# Designing a nanobody against a RelE/ParE family toxin

The target is a bacterial RelE/ParE family toxin from a type II toxin-antitoxin system. The site combines its N-terminal segment, two helical stretches and nearby strand residues.

Target sequence: MTLPGTARVEAAPNFLANLEGAHAFFVLQDADTAAARLAKLKSELREMVAILSWSPGSGRPARFMGTKSAQTRLKTAAVEQLAEQAGLPSLREYVIDRHIVLYAHSDNTVVLLAIKHQRQLIYAADTLPNTD

Starting nanobody sequence: EVQLVESGGGLVQPGGSLRLSCTASGMIFSNSIMGWYRQAPGNQRELAATILGERLTKYADSVKGRFTISRDKNTVYLQMNSLKPEDTAVYYCHLYQAPGVLRQDHYWGQGTQVTVSS

Modelled complex:
Amino acid sequence: MTLPGTARVEAAPNFLANLEGAHAFFVLQDADTAAARLAKLKSELREMVAILSWSPGSGRPARFMGTKSAQTRLKTAAVEQLAEQAGLPSLREYVIDRHIVLYAHSDNTVVLLAIKHQRQLIYAADTLPNTD
Amino acid sequence: EVQLVESGGGLVQPGGSLRLSCTASGMIFSNSIMGWYRQAPGNQRELAATILGERLTKYADSVKGRFTISRDKNTVYLQMNSLKPEDTAVYYCHLYQAPGVLRQDHYWGQGTQVTVSS
């Protein structure tokens, strides 16, 4: 049965890899606090999933700022390819405390694509195919 | 295991009021979504009202201004005023919660009949 009041939320492999990377970064910064920081991030993500299931359009439209370097443009193109592969009509960002989540969505489906710290300029796209 | 227990349905004359309640037991997150769906004979189940946590609400256009959803922790209420014959349906309590980015759980009550008839 289709439930028009809630959208399904999925996590792309790149998002999960980004989350693992955030955990590794917390450990490198301060091993004693890393578990608490990860638990807080996961709690914030749980809140986000509820909100996005409620209203997939709650984030802001994703706008990749123009850049002055070719390397930054290549990294943005990789993230845009992830969004294209999701095959959904809208691309948005959800801002949580210290992180930003990139996601694609329709009226009834949300796919989490990437997560970065708000101070990072670009998302990491570790799932780009090397075999293309 | 999460269970939902509904009460408050019944027979009422047009223009009357009813108050439905539903209590969830088990592991319930404070940011879960609870709500009421209804199904009249021959129709698909449709949303009547839903609430995220205790404060953000949505209503079907057909019930706006007449129905009020509210929630106190694990109990959700539906105050139904100015009832019309077209509100006659089985009303189902619904709970949605996501323990993480990879898991989303839906639970349903068994339903309570609301009949609005002269």

Residues are numbered sequentially along each chain, with no antibody numbering scheme. Nothing here comes from a binding experiment: structures and outcomes are all computed.

At the start, the binder's CDR1 loop lies against target Arg46 and Glu47, and CDR2 gathers around target Trp54. CDR3 reaches a hydrophobic patch that includes target Phe15, Leu16, Leu45, Val49 and Leu112.

## 1. Tyr96Trp

How does the Tyr96Trp mutant fare against the starting design? It is predicted to fare about equally.

In CDR3, Tyr96 rests on target Thr6 and Ser53 and hydrogen-bonds to the serine. Tryptophan gives up that bond but also reaches target Val49 and Ala50, while binder Phe29, Ala98 and Val101 lose contacts. The gains and losses may cancel, and tyrosine stays.

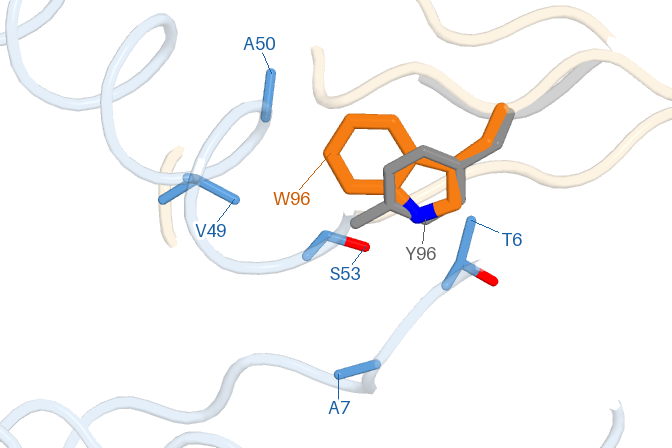
Tyr96Trp near target Thr6, Val49, Ala50 and Ser53, with the old side chain gray, the new one orange and target residues blue. These views use one predicted model apiece and draw its polar contacts as dashes; the text goes by what most predictions agree on, which may be fewer bonds.

## 2. Leu56Arg and Gly100Ser

Would you expect Leu56Arg with Gly100Ser to destabilise the complex? No, the complex is predicted to be more stable.

In CDR2, arginine lies against target Trp54 as leucine does. In CDR3, serine grazes target Arg46, where glycine has no lasting contact. Arginine can pair with aromatic rings and serine can restrain a loop, but neither substitution can be credited alone. Both are carried forward.

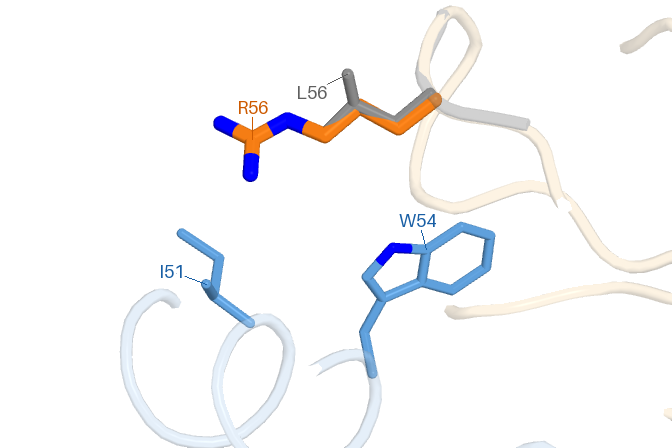
Leu56Arg beside target Ile51 and Trp54.

## 3. Tyr96Ala

Where does Tyr96Ala stand relative to the best design so far? It is level in predicted binding.

Alanine loses the ring's contacts with target Thr6 and Ser53. Binder Gln104 picks up a hydrogen bond to that serine, which may compensate. Tyrosine is retained.

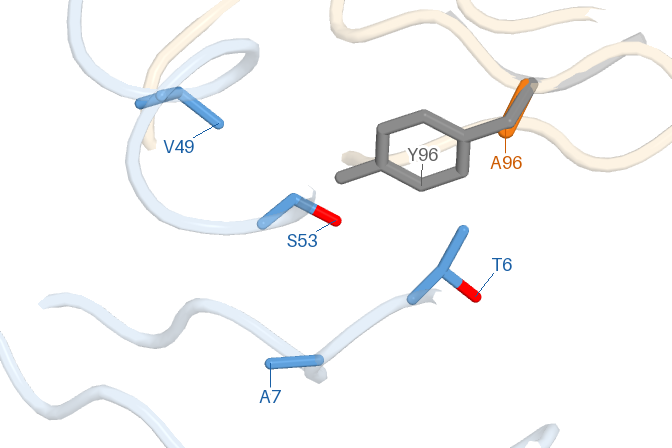
Tyr96Ala with target Thr6, Ala7, Val49 and Ser53.

## 4. Thr57Val

How does Thr57Val compare with the best design so far? Its predicted binding is about the same.

Valine swaps a hydroxyl for a methyl at a CDR2 position that only skims target Trp54 either way. The target probably senses little of the change, and threonine stays.

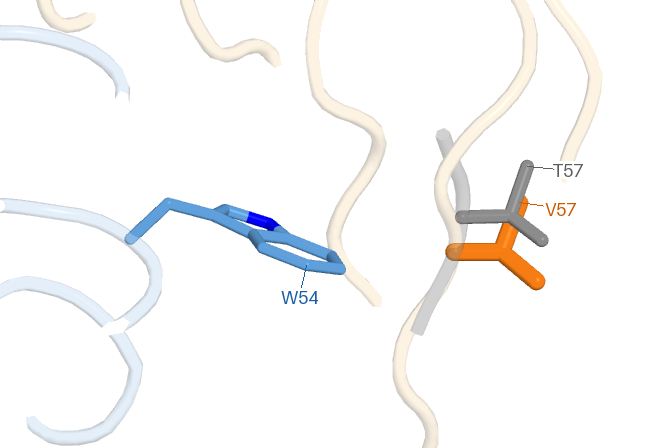
Thr57Val near target Trp54.

## 5. Thr57Leu

Would Thr57Leu destabilise the complex? No, computed stability stays much the same.

The longer leucine still only brushes target Trp54. Binder Asn31 and Ile33 gain contacts with target Ala50 and Thr6 respectively, to no evident benefit, and the substitution is dropped.

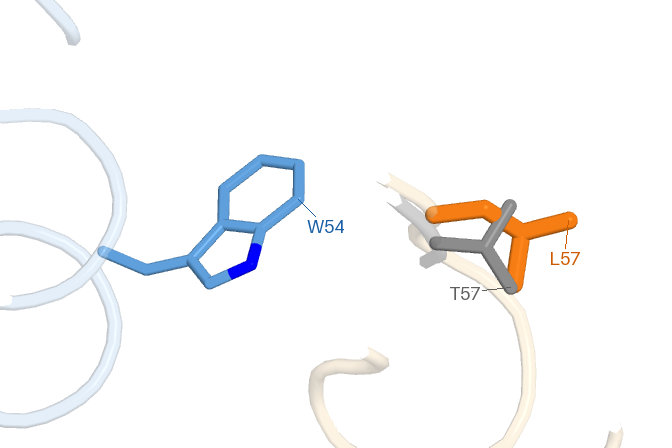
Thr57Leu near target Trp54.

## 6. Leu52Thr and Val101Tyr

Where does a mutant with Leu52Thr and Val101Tyr stand? In predicted binding, it is far behind the best design so far.

Leu52 in CDR2 covers target Ile51 and Trp54, while Val101 in CDR3 nestles among target Ala11, Phe15, Leu45, Val49 and Leu112. The mutant cannot be placed reliably on the target. Tyrosine may be too large for the patch, or threonine too small and polar to replace leucine. Neither is kept.

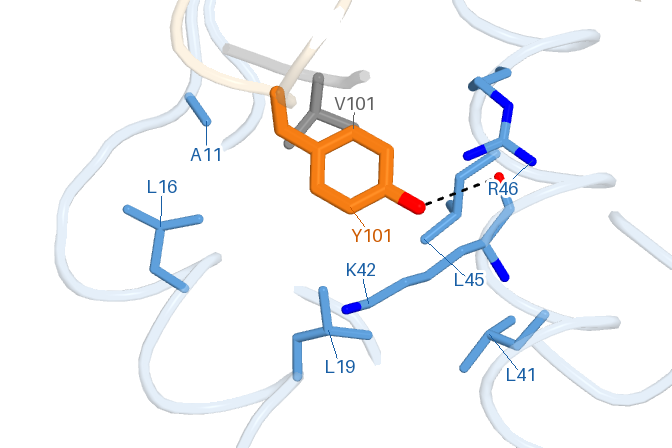
Val101Tyr with target residues including Ala11, Leu16, Leu19 and Leu45.

## 7. Arg56Ser

How does Arg56Ser fare against the best design so far? About equally, by prediction.

Serine still touches target Trp54, although binder Leu52 loses target Ile51. This suggests that the gain in mutant 2 does not require arginine's charge or length. Arginine nevertheless stays.

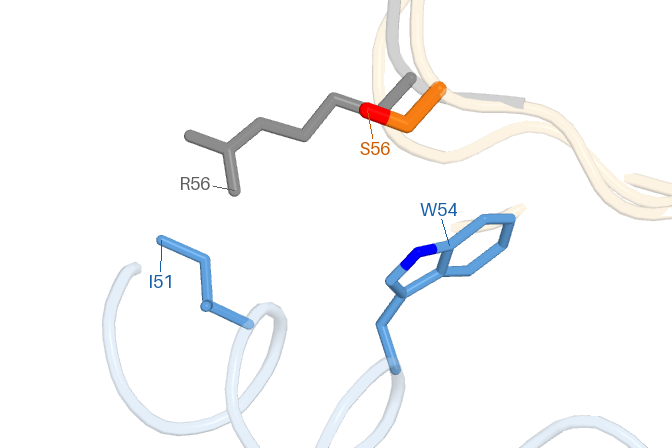
Arg56Ser beside target Ile51 and Trp54.

## 8. Ile33Phe and Gln104Ile

Would you expect Ile33Phe with Gln104Ile to destabilise the complex? Yes, the predicted loss is large.

Ile33 in CDR1 sits against target Trp54, and Gln104 in CDR3 touches target Val9 and hydrogen-bonds to its backbone. No trustworthy arrangement emerges for the mutant. Phenylalanine might crowd the tryptophan, and isoleucine's side chain cannot hydrogen-bond, so either could be responsible. Both are discarded.

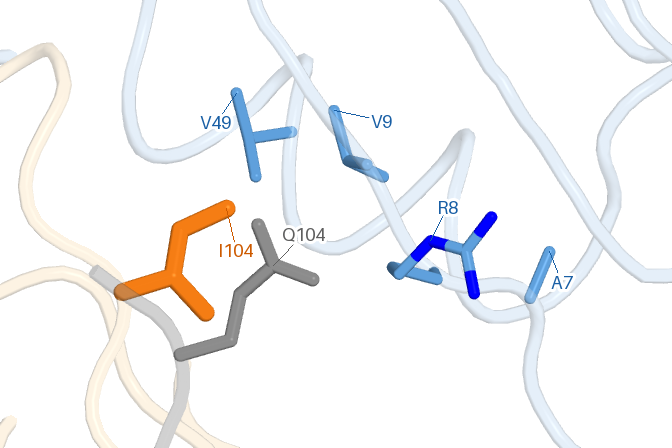
Gln104Ile with target Ala7, Arg8, Val9 and Val49.

## 9. Thr50Val

Where does Thr50Val place the binder? It is predicted to be level with the best design so far.

These similarly shaped side chains both meet target Trp54 from CDR2, so the hydroxyl seems dispensable. Among the shifts nearby, binder Lys58 gains a hydrogen bond to the backbone of target Gly5, and binder Leu52 loses target Ile51. Threonine remains.

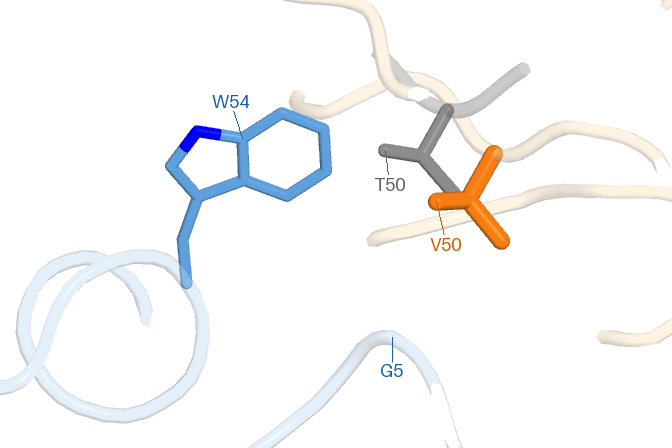
Thr50Val near target Gly5 and Trp54.

## 10. Lys58Ala

How does Lys58Ala fare? It is expected to bind about as well as the best design so far.

In CDR2, Lys58 lies along target Trp54 and hydrogen-bonds to its backbone. Alanine loses the bond but touches target Pro4 as well as Trp54, while binder Tyr37, His94 and Trp108 part from target Leu3. The bond appears optional, but lysine stays.

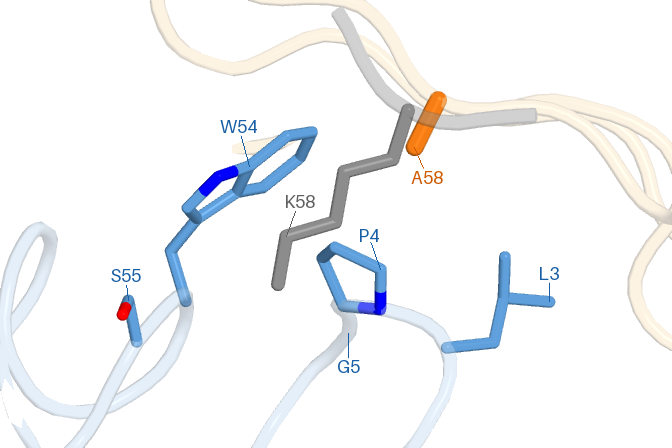
Lys58Ala with target Leu3, Pro4, Gly5, Trp54 and Ser55.

## 11. Leu102Ile

Is Leu102Ile likely to destabilise the complex? No, modelled stability is about unchanged.

Both isomers reach from CDR3 to target Leu16, suggesting that this hydrophobic contact tolerates different branching. Leucine is kept.

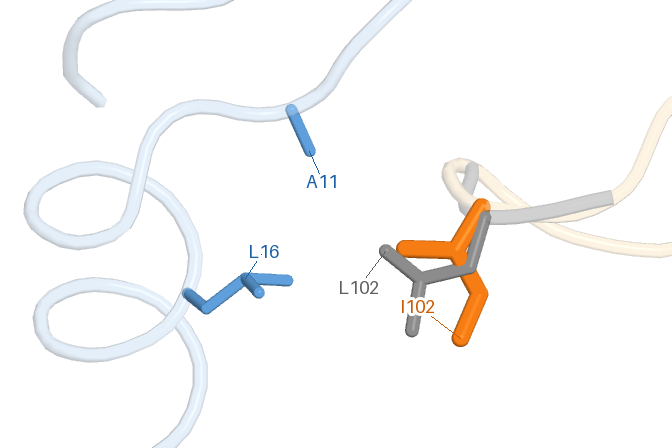
Leu102Ile beside target Ala11 and Leu16.

## 12. Asn31Val

Where does Asn31Val stand relative to the best design so far? It is ahead in predicted binding.

In CDR1, Asn31 only brushes target Arg46, Glu47 and Ala50. Valine settles against Glu47, and binder Gln104 gains contact with target Val49. Glutamate has nonpolar carbons below its charged tip, which plausibly suit a small hydrophobic neighbour. Val31 is carried forward.

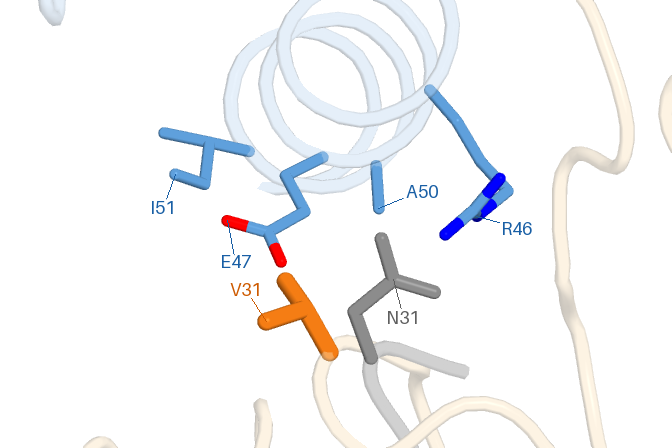
Asn31Val with target Arg46, Glu47, Ala50 and Ile51.

## 13. Ser32Asn

How does Ser32Asn compare with the best design so far? The two are predicted to fare about equally.

Neither side chain holds a steady contact with the target from this CDR1 position, which probably explains the tie. Serine stays.

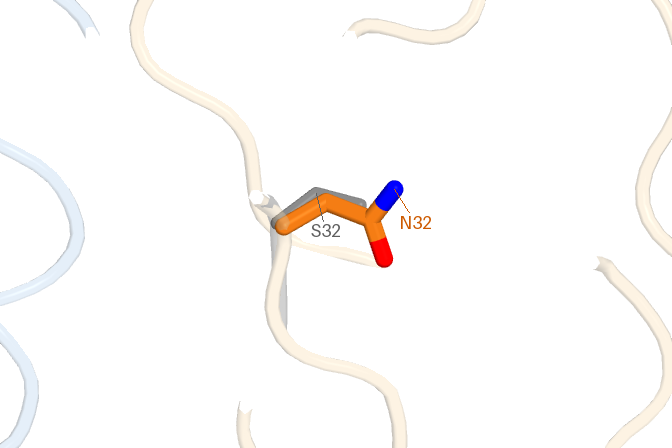
Ser32Asn, with no target residue close enough to draw.

## 14. Leu52Ile and Leu102Pro

Would Leu52Ile with Leu102Pro destabilise the complex? Yes, it is predicted to be far less stable.

Binder Ile52 keeps target Ile51 and Trp54 and adds Ala50. Binder Pro102, however, leaves target Leu16 for Glu10 and Ala11. Binder Val101 also loses target Leu112, and binder Tyr96 its hydrogen bond to target Ser53. Proline's constrained backbone may distort CDR3, but the pairing leaves the cause open. Neither is kept.

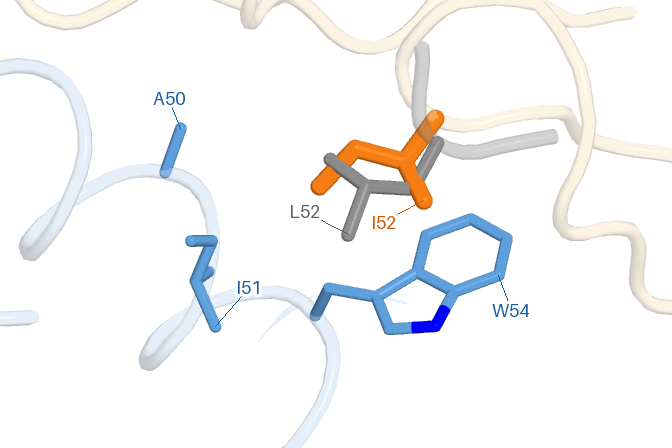
Leu52Ile with target Ala50, Ile51 and Trp54.

## 15. Phe29Tyr

Where does Phe29Tyr stand? Its computed binding is level with the best design so far.

Either ring leans on target Arg46 from CDR1, and the added hydroxyl seems to find no partner on the target. Phenylalanine remains.

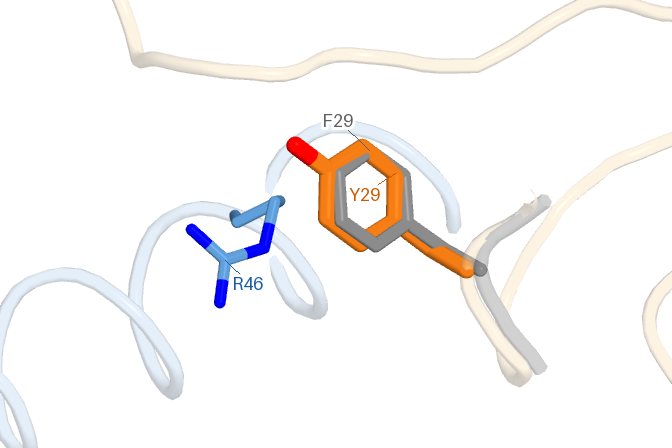
Phe29Tyr beside target Arg46.

## 16. Val31Leu and Arg56Ser

How does Val31Leu with Arg56Ser fare against the best design so far? The prediction is roughly a tie.

Binder Leu31 keeps target Glu47 and extends to Ala50 and Ile51, while binder Ser56 still meets target Trp54. Binder Leu52 loses target Ile51, as with Arg56Ser alone. The pair may simply redistribute contact, and it is not adopted.

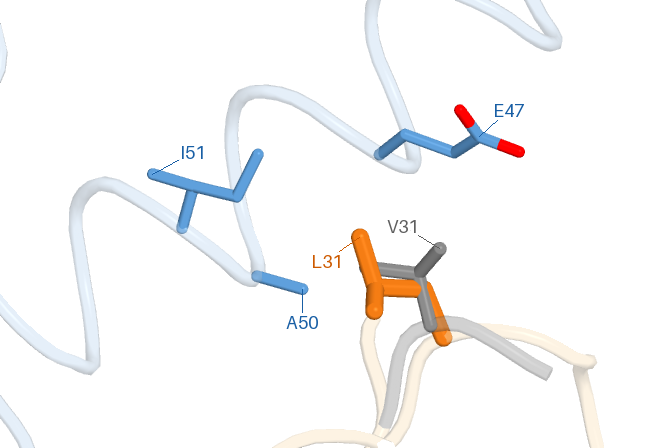
Val31Leu with target Glu47, Ala50 and Ile51.

## 17. Pro99Ile

Would you expect Pro99Ile to destabilise the complex? No, it is predicted to stabilise it.

Both residues only graze target Arg46 from CDR3, so direct contact does not explain the gain. Binder Ala98 now meets that arginine, while binder Val101 loses target Val49 and binder Gln104 its hydrogen bond to target Val9. Replacing proline may let the loop settle differently. Ile99 is carried forward.

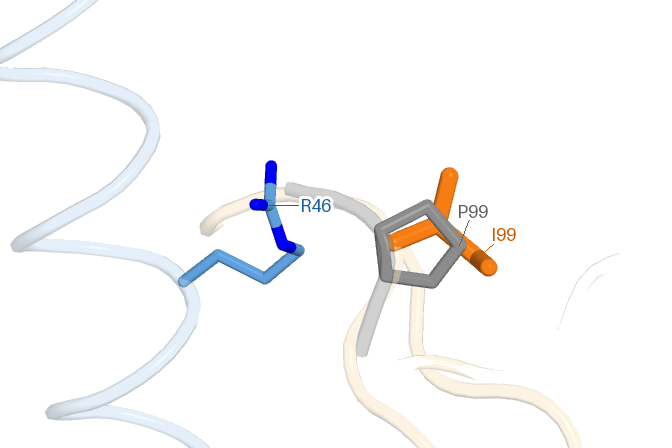
Pro99Ile near target Arg46.

## 18. Ala98Gly

Where does Ala98Gly stand relative to the best design so far? It falls behind in predicted binding.

In CDR3, Ala98 fits against target Arg46 and Val49, which glycine hardly reaches. Removing the methyl probably costs packing and may loosen the loop. Alanine stays.

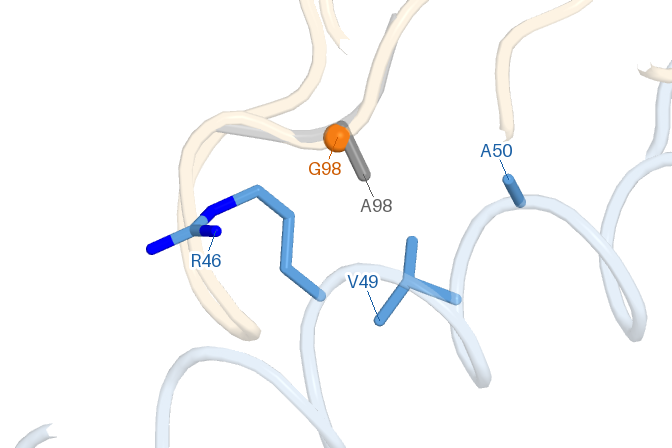
Ala98Gly with target Arg46, Val49 and Ala50.

## The resulting design

The best design overall carries Asn31Val, Leu56Arg, Pro99Ile and Gly100Ser. It is predicted to bind far better than the start, with a confidently modelled interface.

Final sequence: EVQLVESGGGLVQPGGSLRLSCTASGMIFSVSIMGWYRQAPGNQRELAATILGERRTKYADSVKGRFTISRDKNTVYLQMNSLKPEDTAVYYCHLYQAISVLRQDHYWGQGTQVTVSS

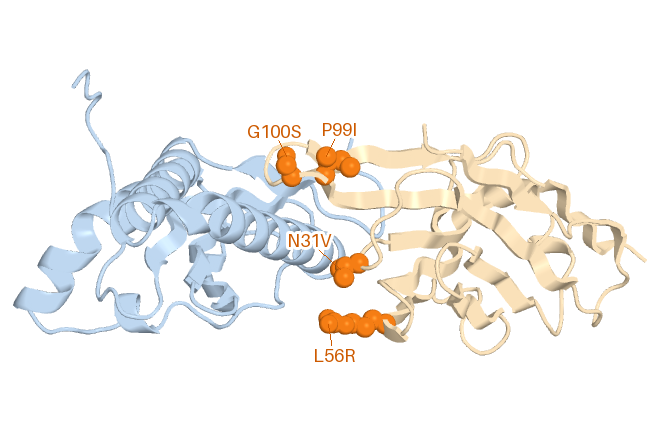
The whole final complex, with the target pale blue, the binder pale orange and side chains that differ from the start as orange spheres.

## What this target wants

The predictions favour compact hydrophobic side chains over two areas. Binder Ile33 and Leu52 cover target Trp54, helped by Arg56 and Lys58. Binder Val101 and Leu102 cover the patch around target Phe15, Leu16, Leu45 and Leu112.

Along the helix bearing target Arg46, Glu47 and Val49, they favour valine over asparagine at binder position 31 and alanine over glycine at 98. Isoleucine is preferred to proline at 99 despite little direct contact, while Ser100 is supported only alongside the change at 56.

The single substitutions tried at binder positions 29, 32, 50, 56, 57, 58 and 96 make little predicted difference, even when a hydrogen bond disappears. The predictions argue strongly against three pairs: Leu52Thr with Val101Tyr, Ile33Phe with Gln104Ile, and Leu52Ile with Leu102Pro. Although no member is tested alone, they suggest caution with bulky rings at snug aliphatic positions and with proline in CDR3.